# A nanobody against a DUF35 domain-containing protein

The binder covers a surface of strands and loops on a DUF35 domain-containing protein from Thermoprotei. One side presents a loop rich in arginine and cysteine, and the other presents nonpolar strand residues bordered by asparagine-bearing loops. All structures and outcomes here are computed, so every statement about binding is a prediction with no measurement behind it.

Target sequence: MVRVQVCRRCGRINLPFKYRCKCGSREFDYIEMNIEGTLVATTKIFITPKGYPSPLLVGLVDAGNLKLLVRLEEEAPVGNVIEVVQADGGVLVGRPKKLVTDGS

Starting nanobody: EVQLVESGGGLVQPGGSLRLSCTTSTSLSNINIIGWYRQAPGKQRELVASISRADYPRYADSMKGRFTISRDNARNTVFLEMNNLTTEDTAVYYCNAIARSPRRGYGLYWGQGTQVTVSS

Folding the sequences together gives this model.
């Protein structure tokens, strides 16, 4: 589950949170939602903040209407489906899902 | 799980009109935002139109004035009326929603898409 900001006027999803939506509204709802997307880029960071493993696996996840920068729990190839969750402290974590082969 | 089913796509001549429908398996009262994205071959998926729970429509700038999004709560259906179509509107059109399900809370859902082809 990820806590996201949704504009009450136009429905834009903001993460990180904004004081004012692109449409000009300052009225928001905050919801927790399940997010899955496609890994479109990945990298390793060897000099890491305190409390983070080294190397830190980072991925950019494209959920269509959201692009999220996440810490990957494990290496995954670009194109893999990633479940996004929010850990303690609001950190976005990506969990690679096992691909379901459908023969297409 | 929430299902979104698109219909109404097809072949139309330039200048023509189409009405797309997206029927949901849940009440529209469970949906925060629902709308349409499209993807043409070799292009990125782009927003076409969306409608919020507050009945606020949003349109991509290139579609403003030609497309109208609406919803029918009694039929759990969202419509996209597309007028004055051009070949540049040729794409697969996808329904997309942020919806609440009883088991999982809120999630992001996509339909399988419907093909719109504008050709003379």
């Amino acid at each position: 589950m990820v806590r996201v900001q949704v504009c009450r006027r136009c429905g834009r999803i903001n993460l990180p949170f904004k004081y004012r939506c692109k449409c000009g509204s300052r009225e928001f709802d905050y919801i927790e939602m399940n997010i899955e997307g496609t890994l479109v880029a990945t990298t390793k960071i060897f000099i890491t903040p305190k409390g983070y493993p080294s190397p830190l696996l980072v991925g950019l996840v494209d959920a269509g209407n959201l692009k999220l920068l996440v810490r990957l729990e494990e290496e995954a190839p670009v194109g893999n489906v990633i479940e996004v969750v929010q850990a303690d402290g609001g950190v976005l974590v990506g969990r690679p899902k096992k691909l379901v082969t459908d023969g297409s | 799980e929430v299902q979104l089913v698109e219909s109404g796509g097809g072949l139309v001549q330039p200048g023509g009109s189409l009405r797309l429908s997206c029927t949901t398996s849940t009440s529209l009262s469970n949906i925060n935002i629902i709308g349409w994205y499209r993807q043409a071959p070799g292009k990125q998926r782009e927003l076409v139109a969306s409608i919020s729970r507050a009945d606020y429509p949003r349109y991509a700038d290139s579609m403003k004035g030609r497309f109208t999004i609406s919803r029918d709560n009694a039929r759990n259906t969202v419509f996209l009326e597309m007028n004055n179509l051009t070949t540049e509107d040729t794409a697969v059109y996808y329904c997309n929603a942020i919806a609440r399900s009883p088991r999982r809370g809120y999630g992001l859902y996509w339909g399988q898409g419907t093909q719109v082809t504008v050709s003379s």

Numbering runs sequentially along each chain, without an antibody scheme. Residues belong to the binder unless marked as the target's. At the start, CDR1 and CDR2 meet the target from Arg9 to Arg12, while CDR3 lies against target Ile13, Ile31, Met33, Asn34 and Ala63.

## CDR3 along the target's strand

Trial 1 makes R104E and Y106I in CDR3, and the modelled interaction gets weaker. Both original residues hydrogen-bond to target Asn34 through the backbone, and Tyr106 also rests on target Ile31 and Met33. The variant has no reliable pose, so the charge reversal and the lost ring both remain possible causes.

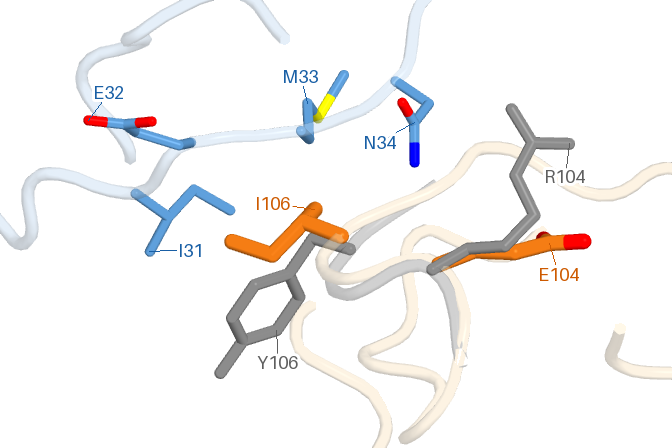
Y106I and R104E laid onto the earlier pose near target Ile31 to Asn34, with old side chains gray, new ones orange and target residues blue. These views use one predicted model apiece and draw its polar contacts as dashes; some don't hold up in repeat predictions, and the text doesn't count them.

Trial 2 pairs A54D in CDR2 with Y106P, again weakening the modelled interaction. Ala54 only grazes target Arg8, and no dependable pose emerges to show whether aspartate reaches that charge. Proline lacks a backbone NH, which may disrupt the main-chain pairing with target Asn34.

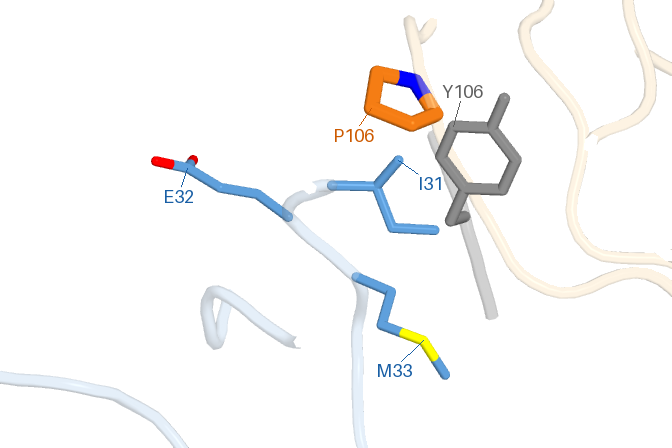
Y106P beside target Ile31, Glu32 and Met33.

## The Arg9 loop and its neighbours

With S52N in CDR2 and N96L in CDR3, trial 3 gives a weaker modelled interaction. Ser52 hydrogen-bonds to the backbone of target Arg9 and touches target Cys10, while Asn96 brushes target Asn65. The new pose is uncertain, but asparagine may not reproduce serine's short-reach bond.

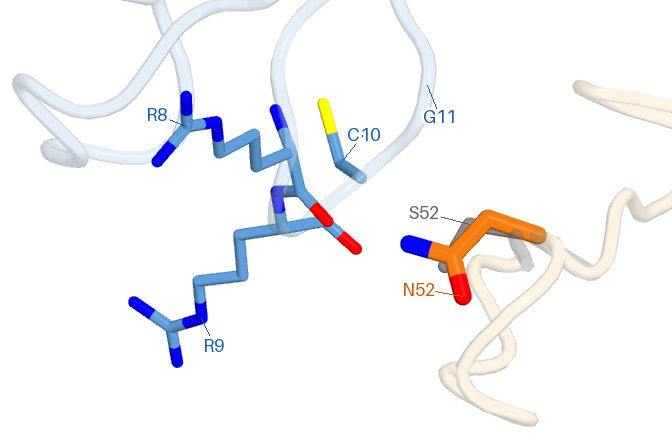
S52N laid onto the earlier pose beside target Arg8 to Gly11.

Trial 4 combines I33V in CDR1 with S52K, and the modelled interaction becomes much weaker. Valine shortens the side chain that sits on target Gly11, and lysine brings positive charge toward target Arg8 and Arg9. Repulsion is plausible, though there is no trustworthy pose to confirm it.

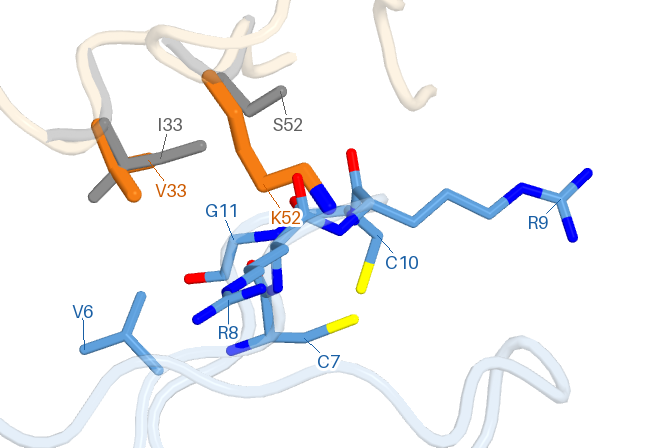
S52K and I33V laid onto the earlier pose near target Val6 to Gly11.

## The nonpolar patch around Met33 and Ala63

In trial 5, N96H and L108T in CDR3 weaken the modelled interaction sharply. Leu108 lies against target Ala63, and threonine offers less nonpolar surface there. Histidine adds bulk near target Asn65. With the pose unresolved, either could be responsible.

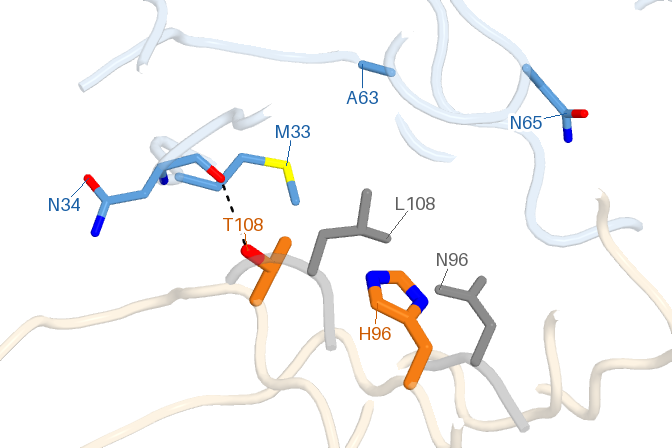
L108T and N96H near target Met33, Asn34, Ala63 and Asn65.

Trial 6 tries I98Q and Y106F, and the modelled interaction is weaker. Ile98 nestles against target Ile13 and Met33, a greasy spot that probably suits glutamine poorly. Phenylalanine removes only the tyrosine hydroxyl, but the uncertain pose leaves its share unknown.

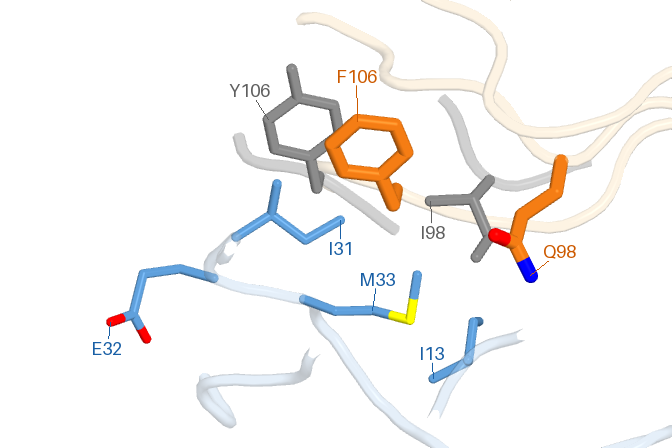
Y106F and I98Q beside target Ile13, Ile31, Glu32 and Met33.

S101T and L108Q make up trial 7, where the modelled interaction gets far weaker. Ser101, in CDR3, has no consistent target contact, whereas Leu108 covers target Ala63. No convincing pose forms, but a polar residue at 108 is a likely liability, as in trial 5.

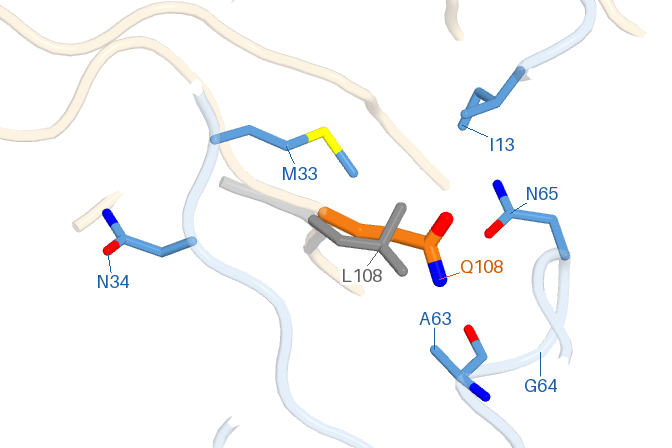
L108Q laid onto the earlier pose near target Met33, Ala63, Gly64 and Asn65.

## Contacts from Cys10 to Arg12

Trial 8 introduces R58K in CDR2 and N96A, leaving a much weaker modelled interaction. Arg58 leans on target Arg12 despite their like charges. Lysine keeps the charge but loses the flat guanidinium group, while alanine removes the amide near target Asn65. No reliable pose separates these effects, and the starting design remains the running best.

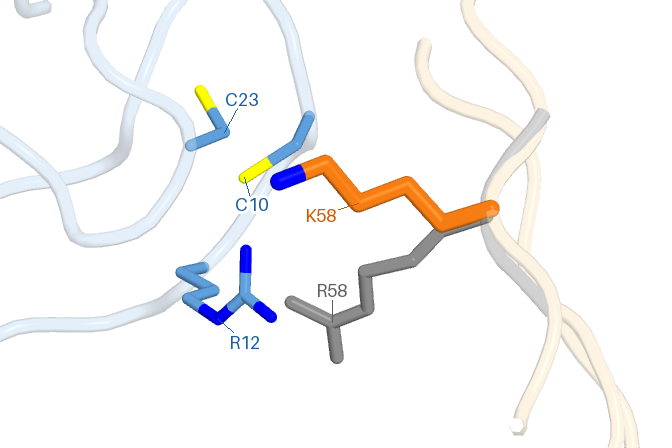
R58K laid onto the earlier pose near target Cys10, Arg12 and Cys23.

Trial 9 makes I33L and, in CDR3, G107S, and the modelled interaction gets stronger. Leu33 keeps the contact with target Gly11. Gly107 only skims target Met33 and Asn34, but Ser107 hydrogen-bonds to that asparagine, a plausible source of the gain. Leu108 also reaches target Met33. Both changes enter the running best.

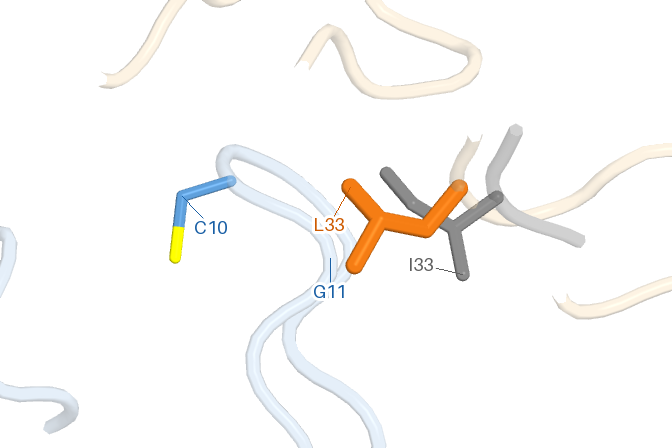
I33L beside target Cys10 and Gly11.

After L33P and L108Y in trial 10, the modelled interaction is about the same. Proline still touches target Gly11. Tyr108 retains leucine's contacts with target Met33, Ala63 and Asn65 and adds a hydrogen bond to the last, while Arg53 forms a salt bridge with target Asp29. These extra contacts bring no net gain, and neither change is kept.

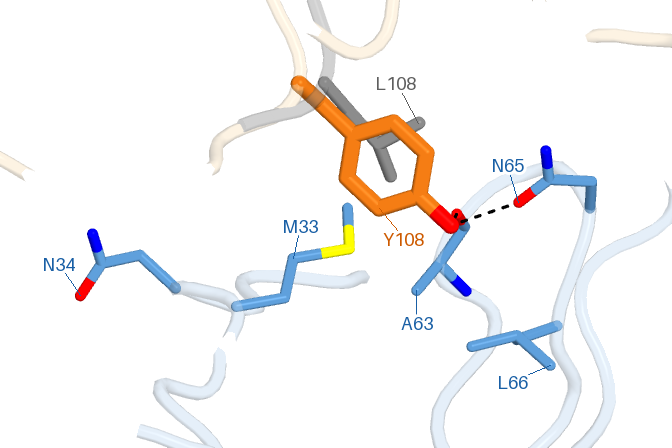
L108Y among target Met33, Asn34, Ala63, Asn65 and Leu66.

Trial 11 makes L33I alone, strengthening the modelled interaction. Either side chain meets target Gly11, so the local contacts do not explain the difference. Farther away, Tyr106 gains a main-chain hydrogen bond with target Glu32, while it and Leu108 lose their packing on target Met33. This new running best differs from the start only by G107S, so serine earns the credit for the net predicted gain.

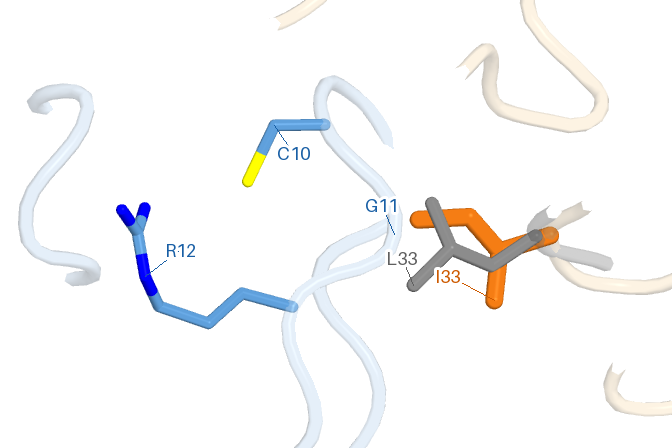
L33I beside target Cys10, Gly11 and Arg12.

Trial 12 places S52Y and R58Y in CDR2, and the modelled interaction holds roughly steady as the pose shifts. Tyr52 leaves target Arg9 and Cys10 for target Arg8 and Asp29, hydrogen-bonding to the aspartate. Tyr58 drops the like-charge pairing with target Arg12 and lies on target Arg9 and Cys10, which Tyr56 vacates. Ser50 takes over the bond to the backbone of target Arg9. One set of contacts seems to replace another, and the running best stands.

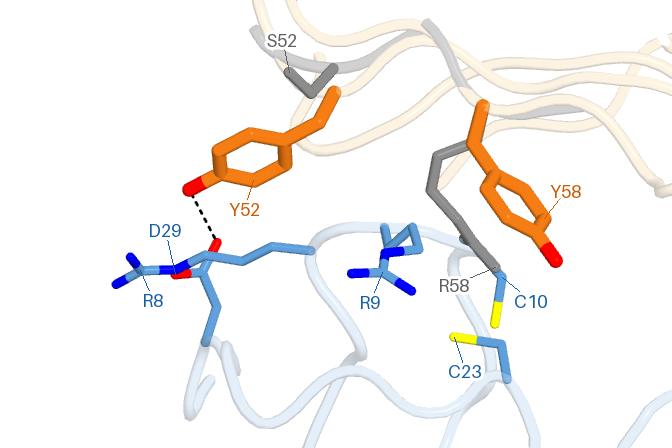
S52Y and R58Y near target Arg8, Arg9, Cys10 and Asp29, with the old binder laid onto the new pose.

## CDR3 at Asn34 and Asn65, and CDR2 position 56

Trial 13 tests G105A and Y106H, and the modelled interaction weakens. Like glycine, Ala105 scarcely reaches target Met1, Glu32 and Asn34. His106 keeps the contact with target Ile31 and the main-chain pairing, but further backbone bonds from positions 104 and 106 to target Asn34 disappear. A new bond from framework Tyr37 to target Asn65 apparently fails to compensate.

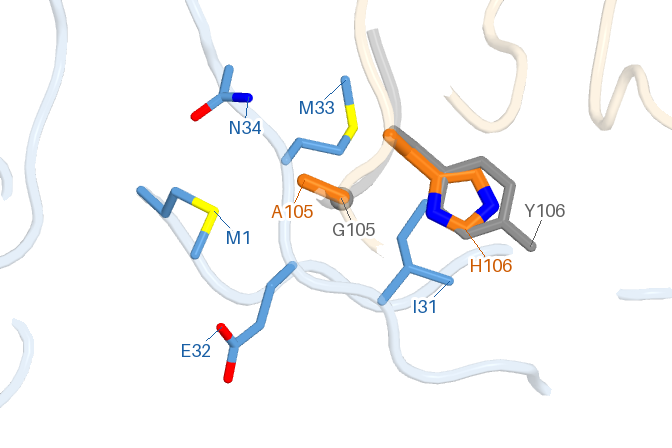
Y106H and G105A near target Met1 and Ile31 to Asn34.

Y56F and L108I in trial 14 yield a stronger modelled interaction. Phe56 covers target Arg9 and Cys10 as tyrosine does, suggesting that the hydroxyl is dispensable. Where Leu108 makes only glancing contact, Ile108 settles against target Met33, Ala63 and Asn65. Target Asn65 also gains a hydrogen bond from Asn96 and packing from Ile98. A closer CDR3 fit may explain the gain, though neither change is tested alone. Both join the running best.

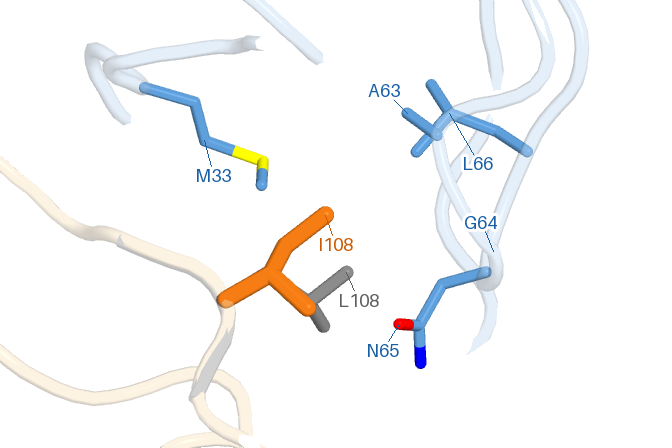
L108I beside target Met33 and Ala63 to Leu66.

Trial 15 brings F56K and G105I, and the modelled interaction gets much weaker. Lysine replaces the ring on target Arg9 and Cys10 with a potentially repulsive charge. Isoleucine may restrict the loop where glycine passes target Asn34. Both explanations are tentative, since no credible pose emerges.

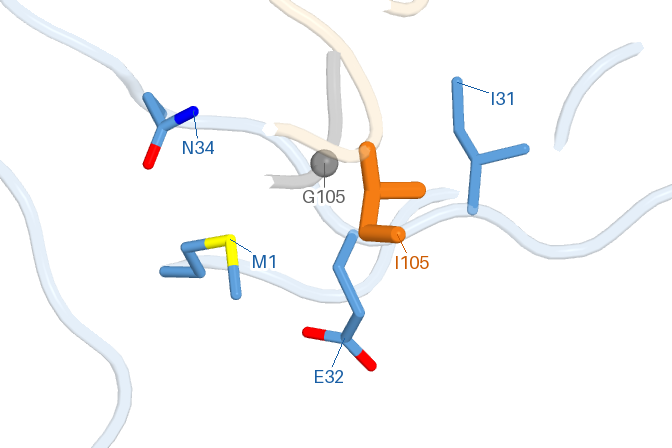
G105I laid onto the earlier pose near target Met1, Ile31, Glu32 and Asn34.

With G105S and S107Y, trial 16 produces a weaker modelled interaction. Both new residues hydrogen-bond to target Asn34, and Tyr107 also rests against it. However, Arg104 and Tyr106 each lose a backbone bond to that residue, and Ile108 loses its contact with target Asn65. The new side-chain contacts may come at the expense of the loop's fit, so neither change is kept.

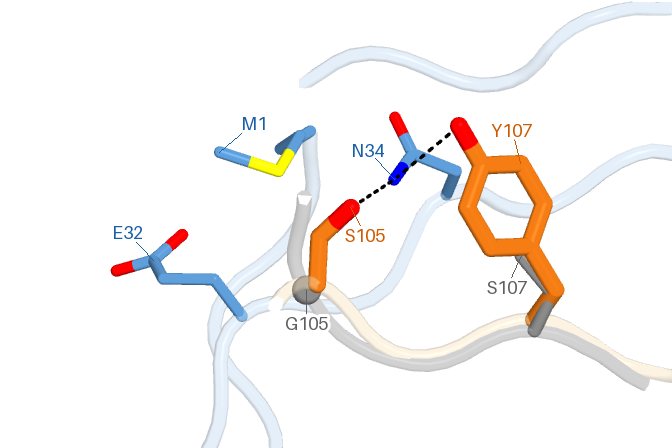
G105S and S107Y near target Met1, Glu32 and Asn34.

## What this target wants from a binder

The best design overall comes from trial 14 and carries Y56F, G107S and L108I. Its modelled interaction is much stronger than the starting one, and its interface is predicted with confidence.

Final nanobody: EVQLVESGGGLVQPGGSLRLSCTTSTSLSNINIIGWYRQAPGKQRELVASISRADFPRYADSMKGRFTISRDNARNTVFLEMNNLTTEDTAVYYCNAIARSPRRGYSIYWGQGTQVTVSS

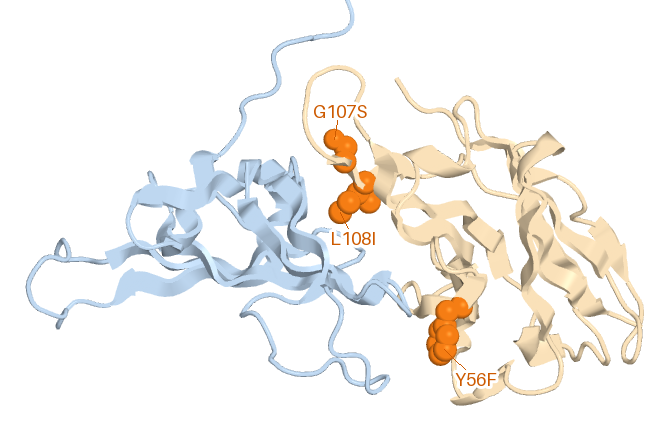
The final complex, with the target pale blue, the binder pale orange and side chains that differ from the start as orange spheres.

The predictions favor a CDR3 that pairs its backbone with target Glu32 and Asn34, with Tyr106 on target Ile31 and a small hydrogen-bonding serine at 107. They also favor nonpolar Ile98 and Ile108 around target Met33, and the Asn96 amide at target Asn65. On the other side, they favor isoleucine over leucine at 33, an aromatic ring at 56, and Ser52 bonding to the backbone of target Arg9. Arg58 is tolerated near target Arg12, and tyrosines at 52 and 58 offer a comparable alternative pose.

The predictions argue against lysine at 52 or 56, against threonine or glutamine at 108, against glutamine at 98, and against replacing Asn96, Gly105 or Tyr106. These warnings all come from paired changes, so each position's individual share remains uncertain.